The target is 30S ribosomal protein S17 from Katanobacteria.

Target sequence: MEKKTIKGKVVSTKMKNTAVLEIAIERRHPVYGKRYTKYTRIKAENLIKAKLGDMVLAVETRPLSRSKRHLITKII

Starting binder sequence: SRVEEIVAQILAIVEGIIDDLPPDVRREARRAARRVLEENEEALAQALAEVDEDDTEADDRIFESLLERVFRPVDAIIRRYKARNGGGGG

All structures and binding outcomes here are computed predictions, not measurements.

## Variant 1

Are valine in place of the binder's Ile17 and phenylalanine in place of Arg79 tolerated?

Result: No, predicted affinity falls far below that of the parent (the best design so far, here the starting one). In helix 1, Ile17 rests against target Tyr36, whereas the shorter valine meets Tyr32 instead. In helix 3, Arg79 grazes target Val31, and phenylalanine finds no lasting partner. Either change could be responsible.

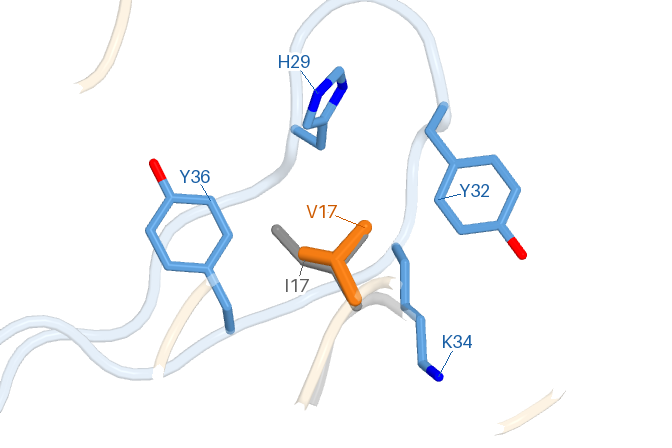
Valine in place of Ile17 near target Tyr32 and Tyr36, with the old side chain gray, the new one orange and target residues blue. Only one of the repeated predictions is pictured each time, with dashes for its possible hydrogen bonds; only those that persist from model to model count as bonds in the text.

## Variant 2

Do tyrosine in place of Arg2 and glycine in place of Lys82 loosen the binder's hold?

Result: Yes, the predicted hold is far weaker. In the parent, Arg2 of helix 1 forms a salt bridge with target Glu22, and Lys82 of helix 3 lies against target Tyr32. Tyrosine lacks the charge and glycine lacks a side chain, but the variant cannot be placed reliably enough to show which matters.

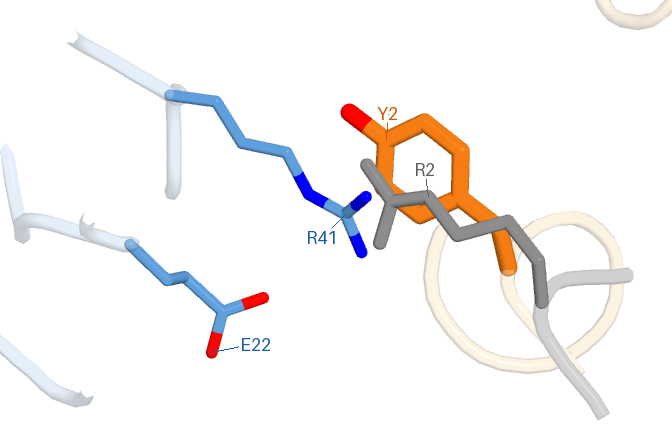
Tyrosine in place of Arg2, near target Glu22 and Arg41.

## Variant 3

Does aspartate in place of Glu64 reduce affinity?

Result: Yes, it reduces predicted affinity. From helix 3, Glu64 forms salt bridges with target Arg27 and Lys38 and also leans on that lysine. Aspartate retains only the bridge to Arg27. The charge is the same, so the shorter reach probably explains the loss.

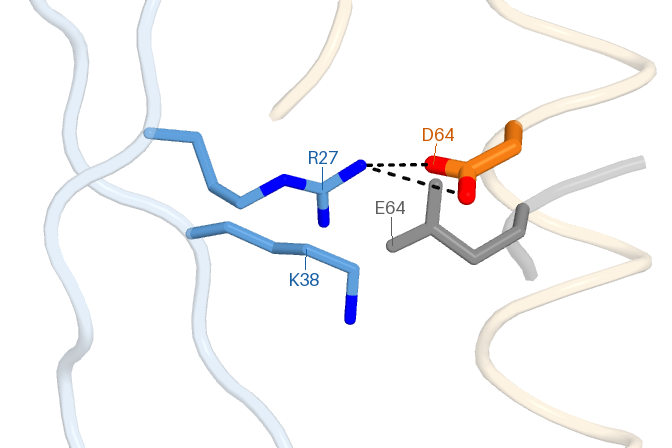
Aspartate in place of Glu64, near target Arg27 and Lys38.

## Variant 4

Were the binder to carry valine in place of Phe71, how would it fare?

Result: Likely far worse than the parent. Phe71, in helix 3, nestles against target His29 and Tyr36. With valine, no dependable bound arrangement emerges, suggesting that a small branched side chain cannot supply the broad surface these rings need.

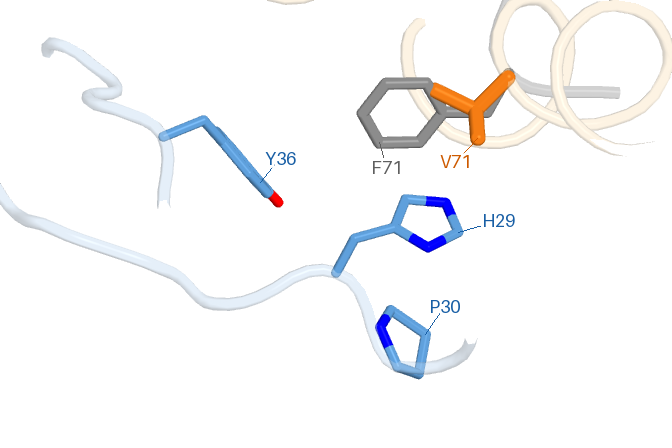
Valine in place of Phe71, near target His29, Pro30 and Tyr36.

## Variant 5

How does aspartate in place of Glu53 change affinity?

Result: It probably lowers it sharply. Loop residue Glu53 lies along target Lys14 and pairs with its charge. Aspartate does both and adds a hydrogen bond to target Ser12, so local contacts do not explain the drop. Farther off, binder Phe71 leaves target Tyr36, and binder Gln9 loses its hydrogen bond to target Glu22.

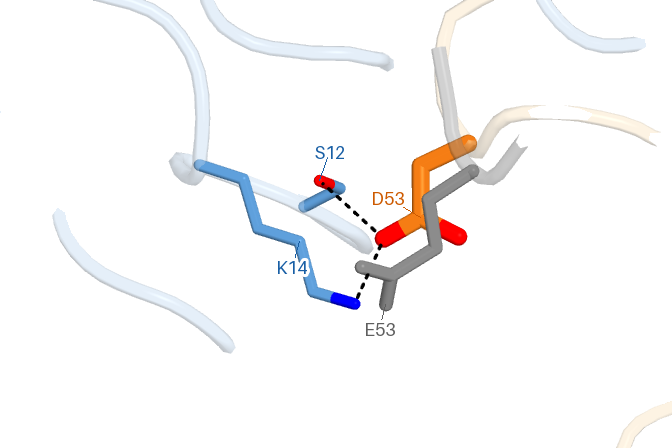
Aspartate in place of Glu53, near target Ser12 and Lys14.

## Variant 6

Are tyrosine in place of Leu21 and tryptophan in place of Lys82 tolerated?

Result: No, predicted affinity is lost. Tryptophan sits against target Tyr32 as lysine did, and the new tyrosine brushes that ring from a loop position previously out of contact. Binder Asp19 loses its salt bridge to target Lys34, and binder Phe71 leaves target Tyr36. The combined bulk may displace the binder.

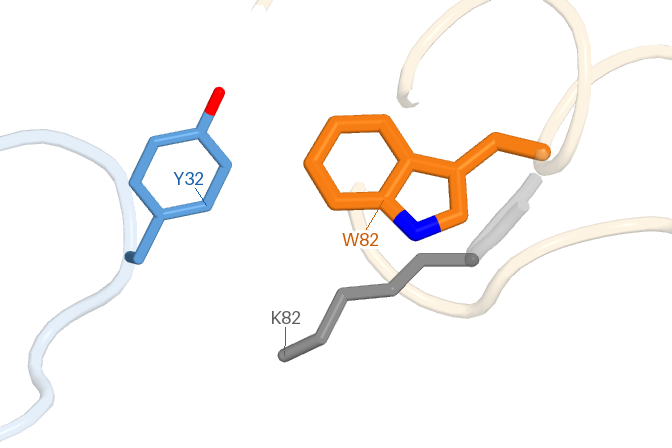
Tryptophan in place of Lys82, beside target Tyr32.

## Variant 7

Does methionine in place of Asp20 loosen the binder's hold?

Result: Yes, the modelled hold is greatly reduced. Asp20, in the loop after helix 1, forms a salt bridge with target Lys34. Neutral methionine cannot replace that pairing and makes no persistent contact, so the acid seems important here.

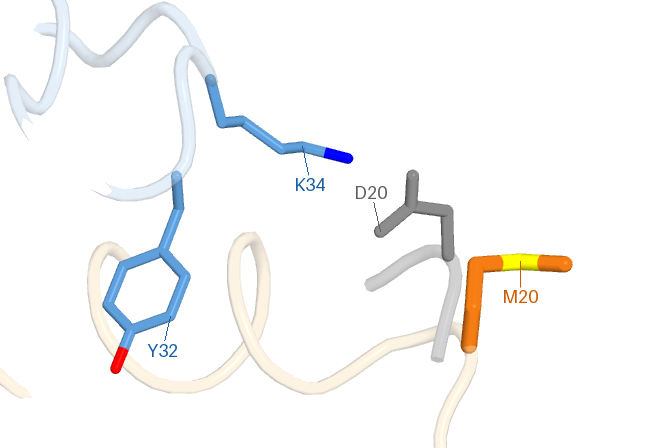
Methionine in place of Asp20, near target Tyr32 and Lys34.

## Variant 8

Do tryptophan in place of Gly16 and tyrosine in place of Thr56 reduce affinity?

Result: Yes, predicted affinity drops steeply. In helix 1, tryptophan keeps glycine's backbone hydrogen bond to target Lys34 and adds packing with Lys34 and Tyr36. In helix 3, Thr56 fits against target Val20, Arg41 and Ile42, while tyrosine trades Ile42 for Lys43. Nearby, binder Asp54 loses its backbone hydrogen bond to target Lys43. Either ring may be too bulky.

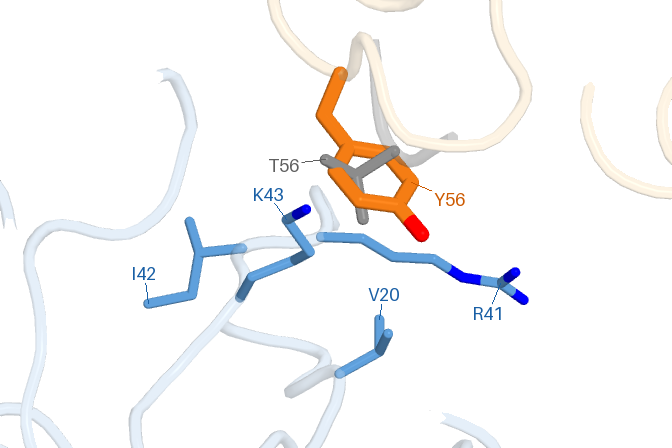
Tyrosine in place of Thr56, near target Val20, Arg41, Ile42 and Lys43.

## Variant 9

Were the binder to carry phenylalanine in place of Lys82 and histidine in place of Gly89, how would it fare?

Result: Likely better than the parent, and both changes are carried forward. Like lysine, phenylalanine lies against target Tyr32, where an aromatic ring may pack more favorably. Position 89, in the tail, stays clear of the target with either residue. Phe82 is thus the more plausible cause, though neither change is tested alone.

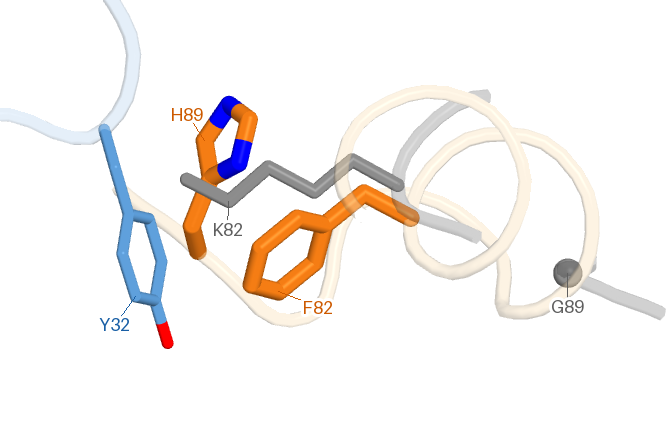
Phenylalanine in place of Lys82 and histidine in place of Gly89, with target Tyr32.

## Variant 10

How do isoleucine in place of Thr56 and serine in place of Arg79 change affinity?

Result: They probably leave it about unchanged, so the parent stays. Isoleucine, branched like threonine, keeps the contacts with target Val20, Arg41 and Ile42 and adds Lys43. Serine exchanges arginine's contact with target Val31 for hydrogen bonding to Tyr32. Elsewhere, binder Asp60 loses its hydrogen bond to target Thr40, so gains and losses may cancel.

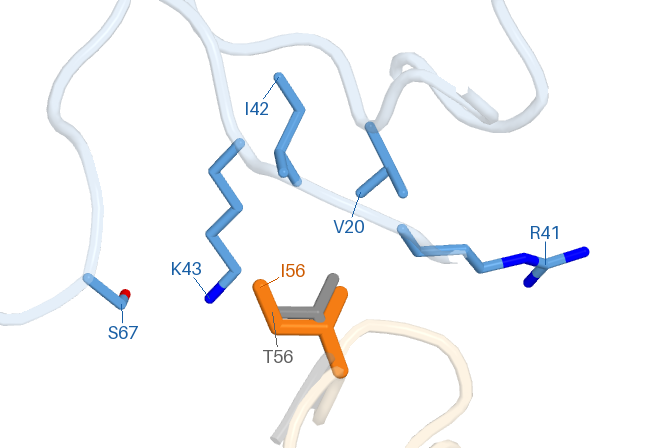
Isoleucine in place of Thr56, near target Val20, Arg41, Ile42 and Lys43.

## Variant 11

Are tyrosine in place of Asp19 and glutamate in place of Thr56 tolerated?

Result: No, predicted affinity falls sharply, and where the binder sits becomes uncertain. Tyrosine removes the charge that Asp19, in helix 1, offers target Lys34. Glutamate brings a charge to the partly nonpolar patch around target Val20 and Ile42. Either could be costly.

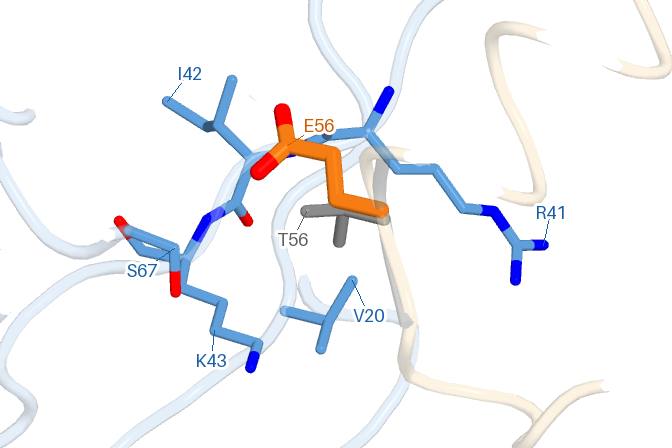
Glutamate in place of Thr56, laid onto the parent's pose near target Val20, Arg41 and Ile42.

## Variant 12

Does phenylalanine in place of Glu64 loosen the binder's hold?

Result: Yes, the predicted hold is much weaker. The ring touches target Arg27 and Lys38 but cannot form glutamate's salt bridges. Binder Ile13 also loses touch with target Lys38, and binder Ile17 with target Tyr36. Taken with the aspartate variant, this suggests that position 64 needs both charge and length.

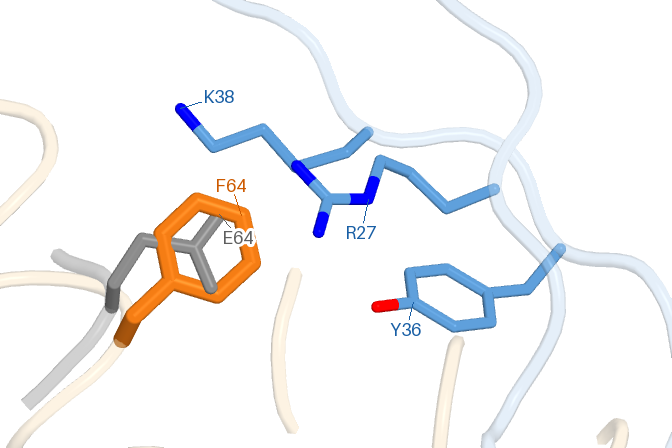
Phenylalanine in place of Glu64, near target Arg27, Tyr36 and Lys38.

## Variant 13

Does glutamine in place of Gly16 reduce affinity?

Result: No, it raises predicted affinity, and this variant becomes the parent. The backbone hydrogen bond to target Lys34 survives, while the new side chain lies against target Tyr36 and hydrogen-bonds to the backbone of Thr37. A slender side chain with an amide tip seems well suited to the polar backbone of this target strand.

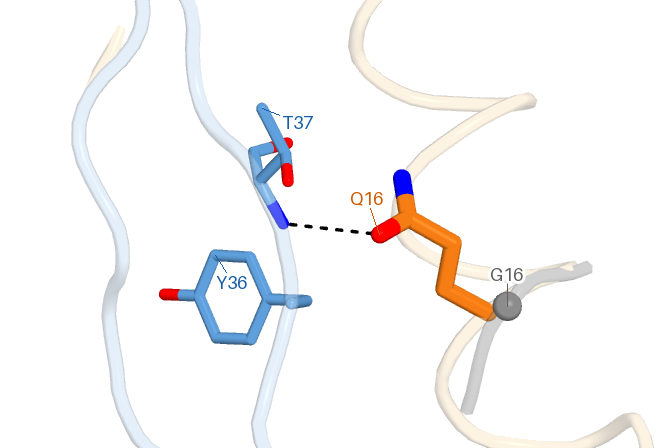
Glutamine in place of Gly16, near target Tyr36 and Thr37.

## Variant 14

Were the binder to carry glutamate in place of Arg2 and asparagine in place of Phe71, how would it fare?

Result: Likely far worse than the parent. Arg2 rests against target Arg41 despite their like charges, whereas glutamate finds no stable partner. Asparagine only skims target His29 and gives up phenylalanine's contact with Tyr36. Since valine at 71 is damaging on its own, losing the ring may be explanation enough.

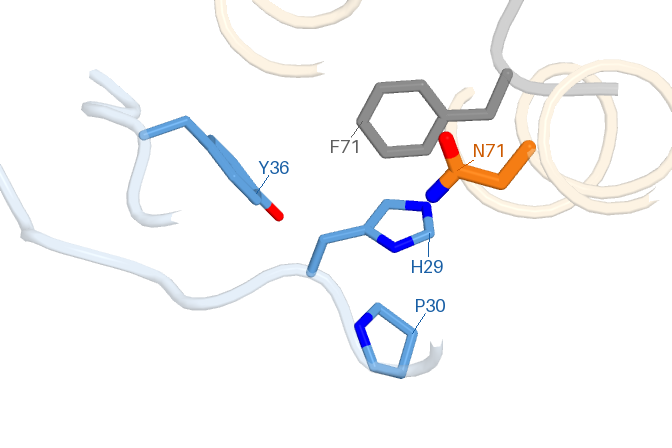
Asparagine in place of Phe71, near target His29, Pro30 and Tyr36.

## Variant 15

How do lysine in place of Asp19 and glutamate in place of Asp54 change affinity?

Result: They probably lower it. Lysine forfeits the salt bridge to target Lys34 and may repel that residue. In the loop, Asp54 hydrogen-bonds to target Ser12 and touches Met15 and Val20, while the longer glutamate keeps only Met15. Both sites lose contacts, so the cost cannot be assigned to one.

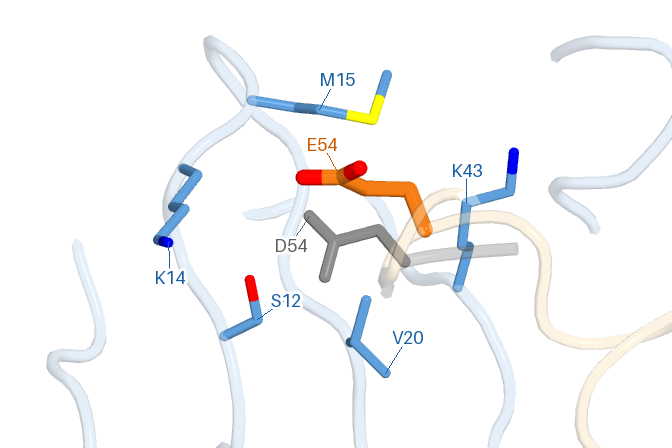
Glutamate in place of Asp54, near target Ser12, Met15 and Val20.

## Variant 16

Is alanine in place of Pro23 tolerated?

Result: Yes, with predicted affinity about unchanged, and the parent is kept. Neither residue engages the target from this spot in helix 2, which probably explains the indifference.

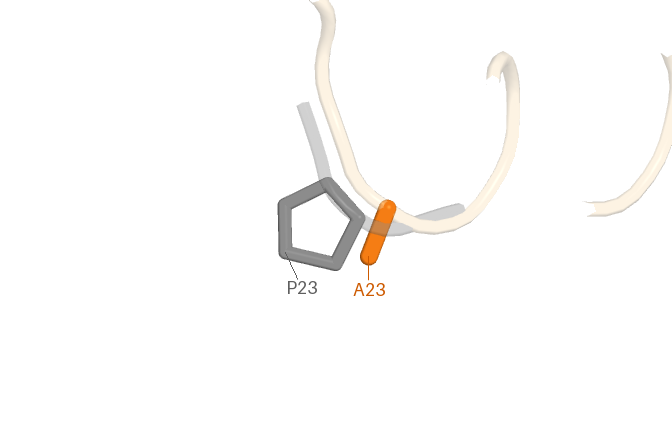
Alanine in place of Pro23, with no target residue close enough to draw.

## Variant 17

Does alanine in place of Ile13 loosen the binder's hold?

Result: Yes, the computed hold is far weaker. From helix 1, Ile13 spans target Tyr36 and Lys38, but alanine reaches only Tyr36. Binder Glu5 and Glu53 also lose their salt bridges to target Arg41 and Lys14, respectively. Isoleucine's nonpolar bulk seems to help seat the whole binder.

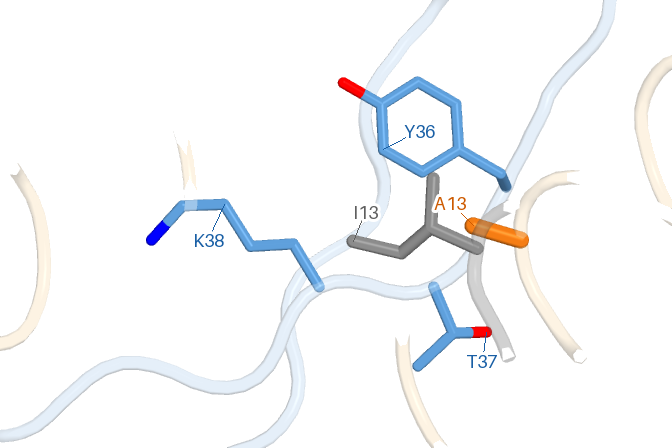
Alanine in place of Ile13, near target Tyr36, Thr37 and Lys38.

## Variant 18

Do alanine in place of Glu15 and valine in place of Thr56 reduce affinity?

Result: No, predicted affinity stays about level, and neither change is adopted. Position 15, in helix 1, has no regular target partner before or after. Valine mimics threonine's shape, keeping target Val20, Arg41 and Ile42 and adding Lys43. As with isoleucine, the hydroxyl appears dispensable.

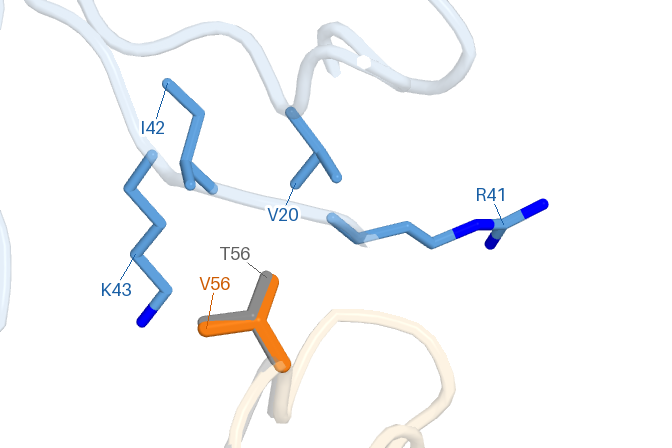
Valine in place of Thr56, near target Val20, Arg41, Ile42 and Lys43.

## Variant 19

Were the binder to carry alanine in place of Val36, how would it fare?

Result: Likely on par with the parent, which is retained. This helix 2 position lies outside the interface with either residue, so trimming it removes no target contact.

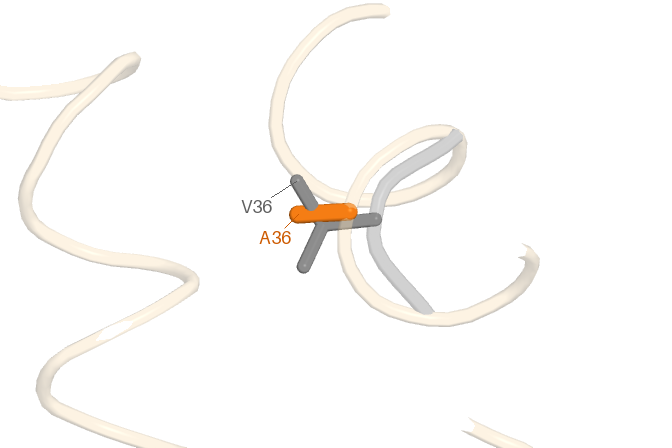
Alanine in place of Val36, with no target residue close enough to draw.

## What the target wants

The best design overall is variant 13, which carries Gln16, Phe82 and His89. It is predicted to bind better than the starting design, with a confidently modelled interface.

Final binder sequence: SRVEEIVAQILAIVEQIIDDLPPDVRREARRAARRVLEENEEALAQALAEVDEDDTEADDRIFESLLERVFRPVDAIIRRYFARNGGGHG

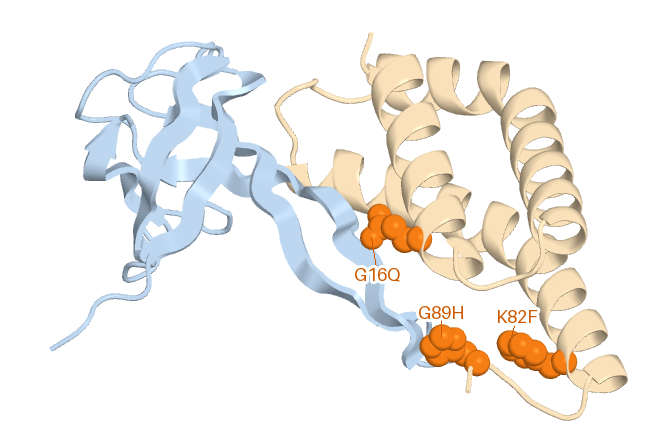
The final complex, with the target pale blue, the binder pale orange and the side chains that differ from the start as orange spheres.

The predictions favor acidic binder residues facing the target's positive charges: Glu64 for Arg27 and Lys38, Asp20 for Lys34, and Glu53 for Lys14. Length matters, since aspartate serves less well at 53 and 64. Asp19 and Asp54 also look worth keeping, though they are changed only together.

They also favor substantial nonpolar side chains against the target's rings: Ile13 on Tyr36, Phe71 on His29 and Tyr36, and, less certainly, Ile17 on Tyr36 and Phe82 on Tyr32. Glutamine at binder position 16 adds packing and a hydrogen bond to the target's backbone. Position 56 appears to accept a compact branched residue, whether threonine, valine or isoleucine, while alanine at 15, 23 or 36 makes little difference.

The predictions argue against neutralizing or shortening the key acids and against shrinking Ile13 or Phe71. On the weaker evidence of paired changes, they also disfavor replacing Arg2 or putting a large ring or a charge at 56.